Q: A tryptophan, flanked by a lysine and a tyrosine in a loop, marks this site on a ubiquitin-like domain-containing protein from Mesangiospermae. The binder is an antibody Fv.

The target is: MIEVVLNDRLGKKVRVKCNEDDTIGDLKKLVAAQTGTRADKIRIQKWYTIYKDHITLKDYEIHDGMGLELYYN

The starting design is: VH: QVQLVQSGAEVKKPGASVKVSCKAFGYTFTKSNIHWVRQAPGQGLEWVGWILPENGKTNYAQKFQGRVTMTRDTSISTAYMELSRLRSDDTAVYYCARHRRLNYRLDIWGQGTMVTVSS VL: DIQMTQSPSSVSASVGDRVTIACRASESVYADLNWYQQRPGKAPQLLIYAARTLQSGVPSRFSGSGSGTDFTLTINSLQPEDFATYYCQQTNSQHLTFGGGTKLEIK

Here is the predicted structure of the unmutated complex.
């Protein structure tokens, strides 16, 4: 169990508790539930990496407390 | 053996330019990123910028925007940093360092290149 | 740019002491913070990444803590080889910034 912090372009922060074995797609569903948005309209990235839905948080080396960038399409 | 080897020390006059090289050994050059960090004598570490060897994209610290150019030659696994319009306060050791793509850390550092700018 | 402030700028301690070094960010960097050790005349070396994770080969007497804006590096049972300058560095922003450094001197 880890917690990540997603920041949107307006400075709003979304804190999400998740499992390292969750996929990015699973994380998007958790974010969508908390924000009232659609998971398929969410893009998550860090620097030059846009995170792909099918890959786990663990495989992307996403750590507890990591700050992530949140975009809505 | 994974390492970064930098070009030798340089002495320059104000107004000149310097180009420092950083050759990578023991890993796939295009699968990691190169950062440049400098250290003035007796001072701390100052980030200059990074380059993605895969595609040549760069990001520079605001202080150096317009004076620094980072390039690479993937055929010889070498990154370059060129700093123009040198001033005496550009005197520093310039380091290159490797950033492994997914873990956001500078795990391998070159030995440093002393650049001295004096009249 | 995110400013990183370290304190103290220098500290004197004896072998066996416990030393703590503080790092403060001007805005939240979450847990996106690294620590580096630089021995005199040498390039920096990574000690800790992701605020708390030891780099491979780093002795367990080193530890990191904190999140948000306030971070500490702790050395338990200081050894003679720990005489160096220590730098924090945030990785939240692509415009990386380092703290000003803390020079650790052995008395």
């Amino acid at each position: 169990m880890i917690e990540v912090v997603l920041n949107d372009r307006l400075g709003k922060k979304v804190r999400v508790k998740c499992n390292e074995d969750d996929t990015i797609g699973d994380l998007k569903k958790l974010v969508a539930a908390q924000t009232g948005t659609r998971a398929d309209k969410i893009r998550i990235q860090k620097w030059y990496t846009i995170y792909k839905d099918h890959i786990t948080l663990k495989d992307y080396e996403i750590h507890d407390g990591m700050g992530l960038e949140l975009y809505y399409n | 053996q994974v390492q970064l080897v930098q070009s030798g020390a340089e002495v320059k006059k104000p107004g000149a330019s310097v180009k420092v090289s950083c050759k990578a050994f023991g890993y796939t050059f295009t699968k990691s990123n190169i950062h440049w960090v400098r250290q003035a004598p007796g001072q701390g570490l100052e980030w200059v910028g990074w380059i993605l060897p895969e595609n040549g994209k760069t990001n520079y610290a605001q202080k150096f925007q317009g004076r620094v150019t980072m390039t690479r030659d993937t055929s010889i696994s070498t990154a370059y940093m060129e700093l123009s319009r040198l001033r005496s306060d550009d005197t520093a050791v310039y380091y290159c360092a490797r950033h492994r793509r997914l873990n956001y850390r500078l795990d391998i550092w070159g030995q440093g290149t002393m650049v001295t700018v004096s009249s | 740019d995110i400013q990183m402030t370290q304190s103290p700028s220098s500290v004197s301690a004896s072998v066996g002491d416990r030393v703590t070094i503080a790092c403060r960010a001007s805005e939240s960097v979450y847990a996106d913070l690294n620590w580096y050790q630089q021995r005199p005349g040498k390039a920096p070396q990574l000690l800790i990444y992701a605020a708390r994770t030891l780099q491979s080969g780093v002795p367990s007497r080193f530890s990191g803590s904190g999140s948000g804006t306030d971070f500490t590096l702790t050395i338990n049972s200081l050894q003679p080889e720990d005489f160096a300058t220590y730098y924090c560095q945030q990785t939240n922003s692509q415009h990386l910034t380092f703290g000003g450094g803390t020079k650790l001197e052995i008395k």

How should I read the comparisons?

A: Every structure, and every gain, loss or tie, is computed rather than measured. Each mutant is built on and compared with the reference, the best design so far. Binder residues carry VH or VL, target residues have no prefix, and numbering is sequential along each chain.

Q: VL D32 forms a salt bridge with K46, hydrogen-bonds to H63 and the G67 backbone, and touches M66. What does VL D32I do?

A: Predicted affinity falls sharply, and the model cannot place the binder reliably. Isoleucine offers neither charge nor side-chain hydrogen bonds, probably leaving those polar partners unsatisfied.

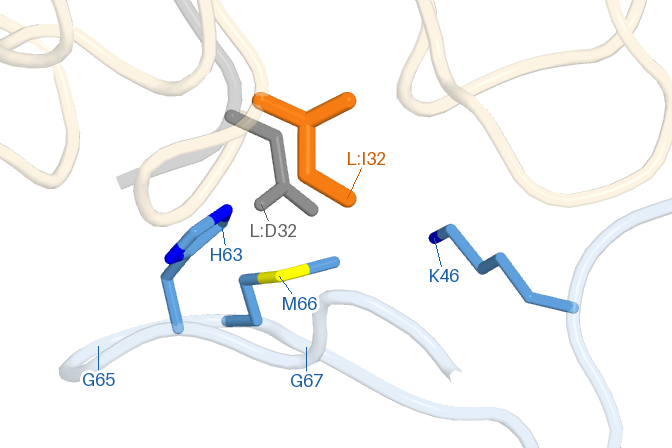
VL D32I beside K46, H63 and G67, with the old side chain gray, the new one orange and target residues blue. In every panel, a dashed line is a polar contact in that particular model; only those that persist from model to model count as bonds in the text.

Q: VH N33, in CDR-H1, touches and hydrogen-bonds to Y48. What about VH N33A?

A: It ranks better and becomes the reference. Alanine keeps the Y48 contact without the hydrogen bond, while VH Y104 gains contact with Y48 and VH L102 with E61. A smaller side chain may let the target's ring settle more comfortably.

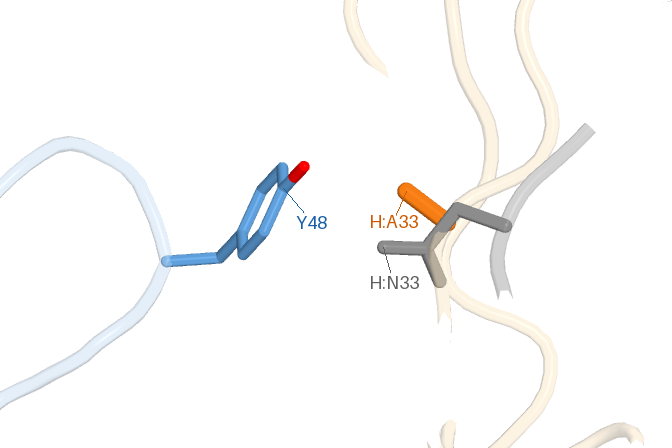
VH N33A next to Y48.

Q: In CDR-H3, VH R100 forms a salt bridge with E61, and VH L102 lies against Y60 and E61. How does VH R100I + VH L102G fare?

A: Predicted affinity is about level, so the reference stays. The isoleucine makes no lasting target contact, but the glycine backbone hydrogen-bonds to Y51, and VH Y104 to the T49 backbone. These bonds may offset the losses.

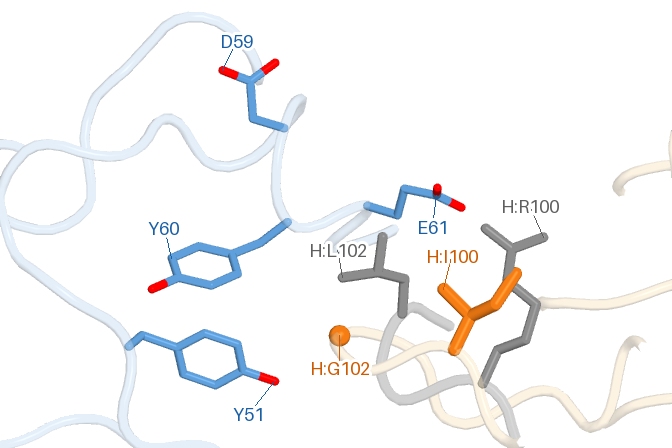
VH R100I + VH L102G near Y51, Y60 and E61.

Q: VL N92, in CDR-L3, hydrogen-bonds to W47 through its backbone. What happens with VL N92L?

A: Predicted affinity rises, and the replacement is carried forward. The backbone bond survives, and leucine also rests against G67. Glycine leaves the target's backbone accessible, which plausibly suits a nonpolar neighbor.

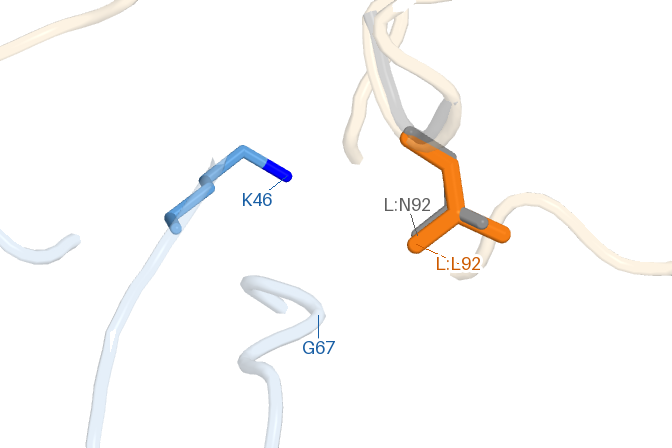
VL N92L beside K46 and G67.

Q: VH Y104 contacts K46, W47 and M66, and hydrogen-bonds to T49 and the K46 backbone. With VL L92 meeting W47 and G67, what does VH Y104W + VL L92I do?

A: It ranks worse. Tryptophan touches the same residues as tyrosine but loses the hydrogen bonds, while isoleucine keeps leucine's contacts. Either the larger ring or the altered branching could fit less well.

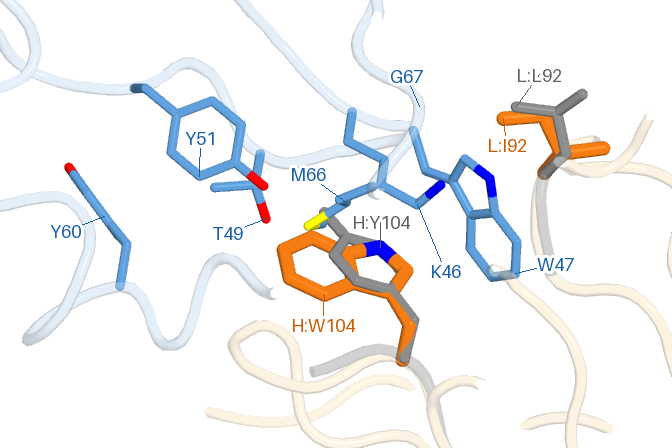
VH Y104W + VL L92I among K46, W47, M66 and G67.

Q: VH A33 touches Y48, and VH Y104 sits against K46, W47 and M66. What about VH A33P + VH Y104F?

A: The predicted effect is negative. Both keep that packing, but the tyrosine's hydrogen bonds go, as do those from VH R101 to the Y48 backbone and from the VL T91 backbone to K46. This pair alone cannot show which replacement is responsible.

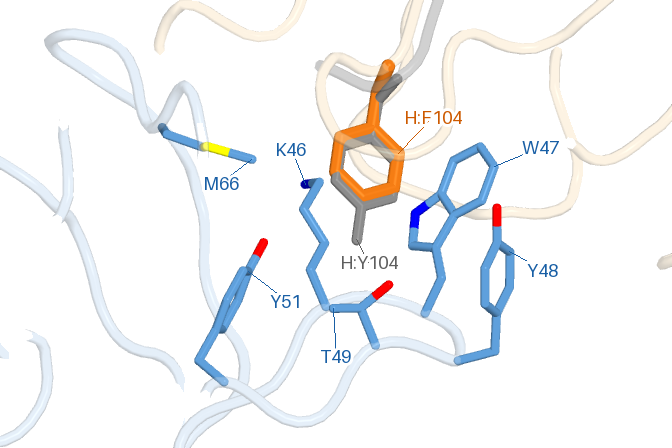
VH Y104F, one replacement of the pair, near K46, W47 and M66.

Q: VL S93 only grazes W47. Suppose it changes along with that same tyrosine, in VH Y104I + VL S93Y?

A: Predicted affinity decreases. Isoleucine reaches K46 and W47 but loses M66 and the hydrogen bonds, and VL Y93 still hardly meets W47. Losing the VH ring is a plausible cause, though neither replacement is isolated.

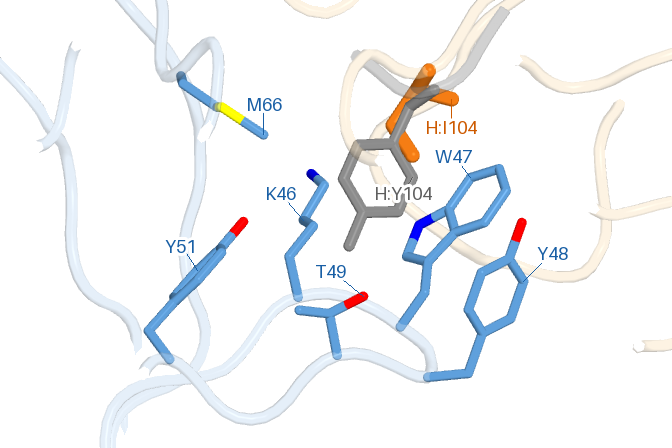
VH Y104I with K46, W47 and M66.

Q: And VH Y104F alone, removing the hydroxyl that bonds to T49 and the K46 backbone?

A: The predicted effect is neutral, and the reference is unchanged. Phenylalanine still lies against K46, W47 and M66, while Y48 gains a hydrogen bond from VH H35 and packing from VH H99. The hydroxyl appears dispensable.

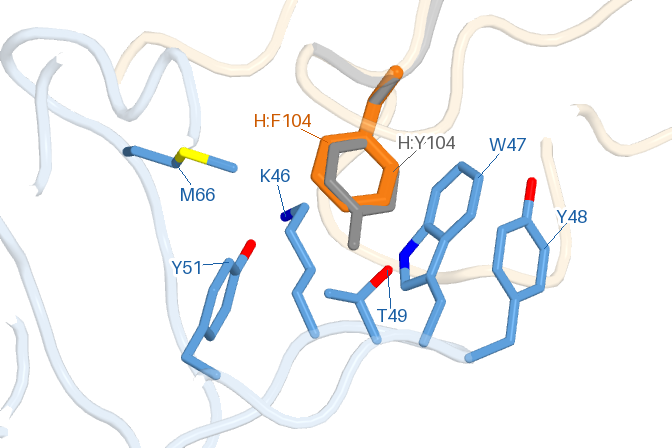
VH Y104F beside K46, W47, T49 and M66.

Q: What does VH A33P do alone, where alanine touches Y48?

A: Predicted affinity falls, suggesting that proline also accounts for the earlier pair's result. It still touches Y48, but VH H99 and VH R101 lose their hydrogen bonds to that residue. Its constrained backbone may disturb the arrangement around Y48.

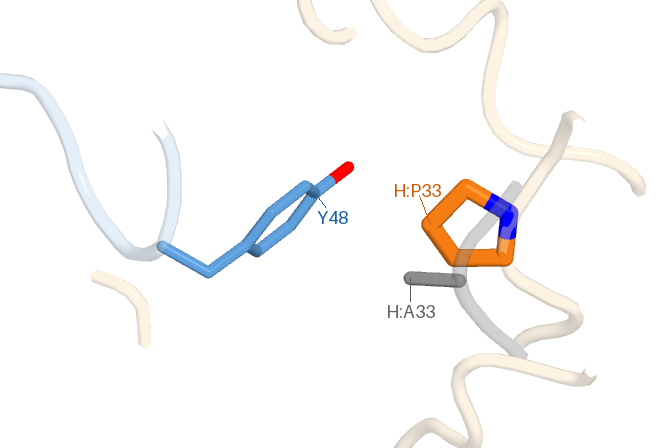
VH A33P next to Y48.

Q: VL D32 pairs with K46, and VL L92 covers G67. How does VL D32R + VL L92I rank?

A: Far worse, with no dependable model of the complex. Arginine would bring a long, positive side chain toward K46, making repulsion and crowding likely, although the isoleucine may contribute.

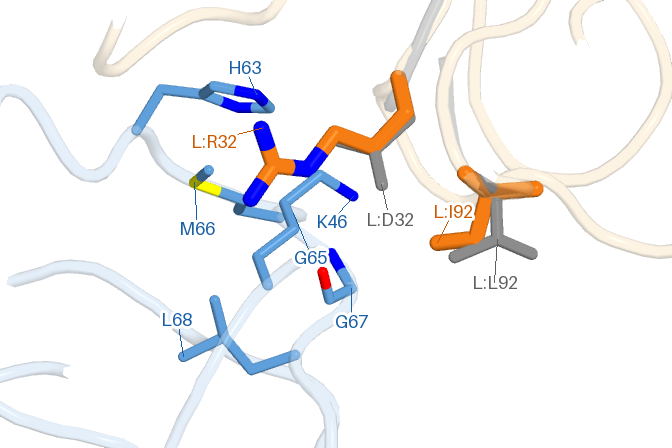
VL D32R + VL L92I laid onto the reference's pose, near K46, H63 and G67.

Q: What about VH A33M + VL D32N, changing the alanine on Y48 and the aspartate paired with K46?

A: Predicted affinity decreases steeply. Asparagine only brushes K46, H63 and their neighbors. Methionine touches Y48, but that residue loses VH W50 packing and its hydrogen bonds with VH H99 and VH R101. Lost charge and added bulk could both matter.

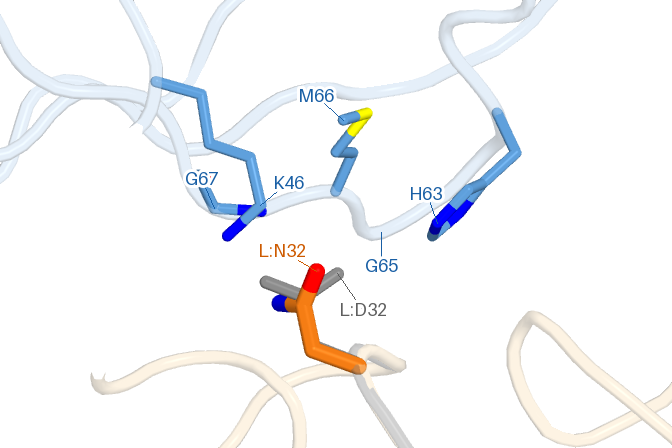
VL D32N facing K46, H63, M66 and G67.

Q: VL S93 lies at the fringe of W47. What is the effect of VL S93V?

A: It ranks about the same and is not kept. Valine is just as peripheral, which probably explains the tie, although the VL L92 backbone gains a hydrogen bond to K46.

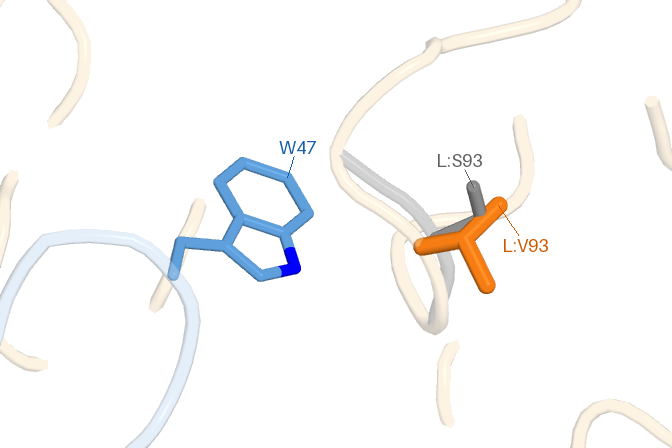
VL S93V near W47.

Q: VH H99, in CDR-H3, leans on W47 and hydrogen-bonds to Y48. What happens with VH H99W?

A: The predicted effect is strongly negative. Tryptophan contacts both rings and still bonds to Y48, so its own contacts do not explain the drop. However, VH R101 loses its bond to the Y48 backbone, and VH L102 and VH N103 lose their packing against E61. The extra bulk may displace the loop.

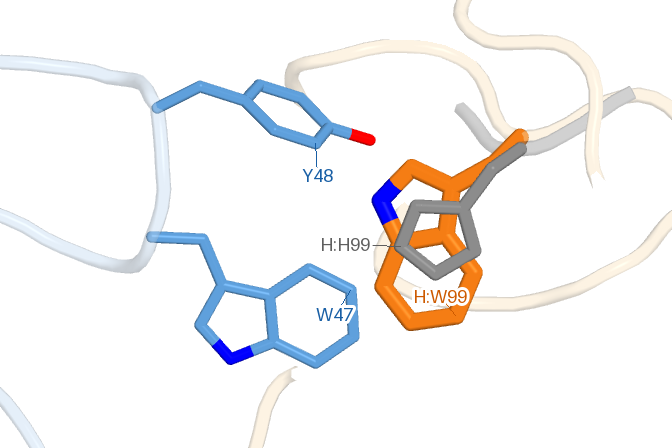
VH H99W against W47 and Y48.

Q: Take that histidine on W47 and Y48 again, along with the tyrosine on K46, W47 and M66. How does VH H99L + VH Y104F fare?

A: Predicted affinity increases, and both replacements enter the reference. Leucine nestles against W47 and Y48, and phenylalanine retains tyrosine's packing, though neither hydrogen-bonds to the target. Since VH Y104F alone is neutral, the gain probably comes from leucine's nonpolar fit against the rings, possibly helped by the pairing.

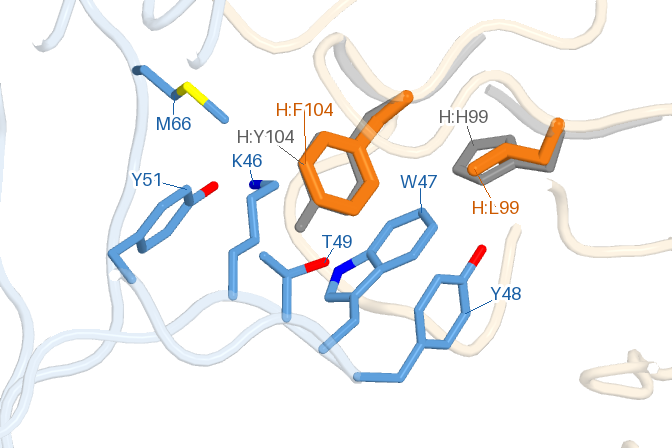
VH H99L + VH Y104F among K46, W47, Y48 and M66.

Q: VH F104 now rests on K46, W47 and M66. What about VH F104D?

A: It ranks worse. Aspartate retains only W47 and forms no salt bridge with K46. This spot seems to need a ring covering the methionine and the lysine's hydrocarbon stem, so a nearby positive residue is not enough to favor an acid.

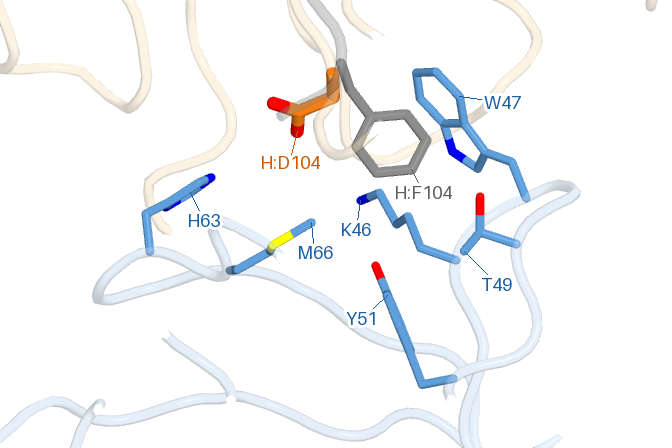
VH F104D near K46, W47 and M66.

Q: VH L52, in CDR-H2, touches Y48. What does VH L52K do?

A: Predicted affinity falls. Lysine still touches Y48, so the contacts offer no clear explanation. Partly burying a charge beside the ring may be the cost.

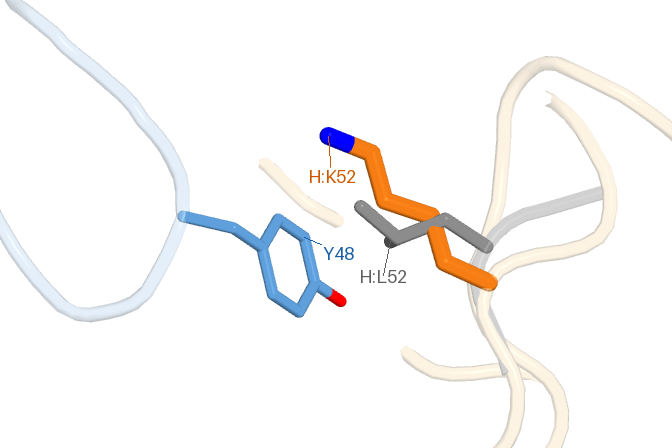
VH L52K beside Y48.

Q: VH W50 and VH R101 both lie against Y48. How does VH W50V + VH R101M compare?

A: Predicted affinity is essentially unchanged, and the reference stays. Valine scarcely reaches Y48, but methionine keeps its contact and VL Q94 gains one, perhaps compensating for the missing tryptophan.

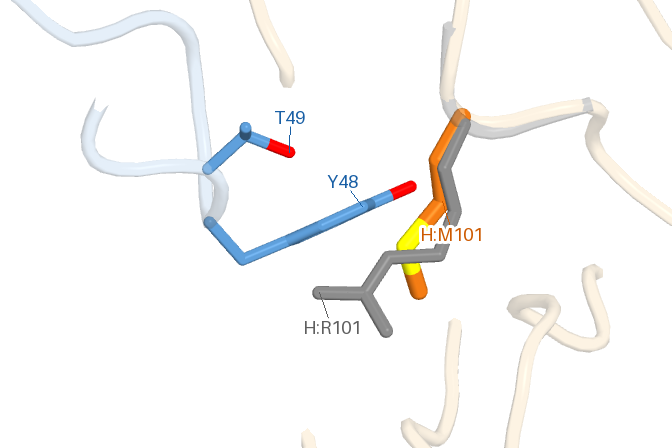
VH R101M near Y48 and T49.

Q: Which design ranks best overall?

A: The one carrying VH N33A + VH H99L + VH Y104F + VL N92L. It ranks far better than the start, and its interface is predicted with confidence.

Its sequence is: VH: QVQLVQSGAEVKKPGASVKVSCKAFGYTFTKSAIHWVRQAPGQGLEWVGWILPENGKTNYAQKFQGRVTMTRDTSISTAYMELSRLRSDDTAVYYCARLRRLNFRLDIWGQGTMVTVSS VL: DIQMTQSPSSVSASVGDRVTIACRASESVYADLNWYQQRPGKAPQLLIYAARTLQSGVPSRFSGSGSGTDFTLTINSLQPEDFATYYCQQTLSQHLTFGGGTKLEIK

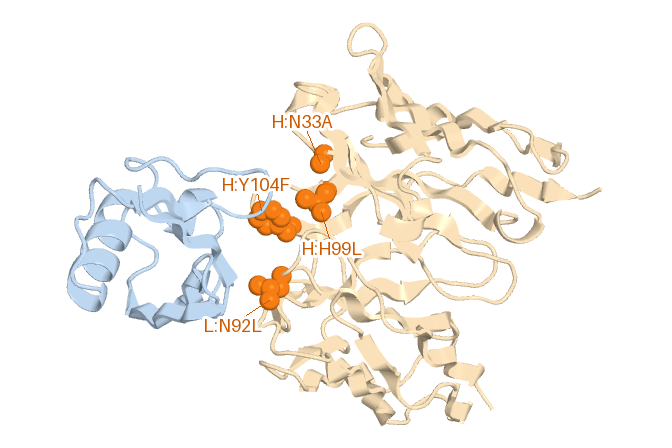
The whole final complex, with the target pale blue, the binder pale orange and side chains that differ from the start as orange spheres.

Q: What does this target want from a binder?

A: The predictions favor nonpolar packing around W47 and Y48, next to a polar anchor at K46 and H63. That anchor is VL D32, and every mutant replacing it ranks far worse. For packing, they favor a small alanine at VH 33, leucines at VH 52, VH 99 and VL 92, and phenylalanine or tyrosine at VH 104.

VL Y30 on N7, VL R52 on D64 and VH N103 on E61 add modelled polar contacts, though no mutant probes them. VL 93 tolerates valine, while VH 100 with VH 102, and VH 50 with VH 101, tolerate their paired replacements.

The predictions argue against proline at VH 33, tryptophan at VH 99, lysine at VH 52 and aspartate at VH 104. Around the target's aromatic pair, they favor a well-sized nonpolar side chain even at the cost of a hydrogen bond.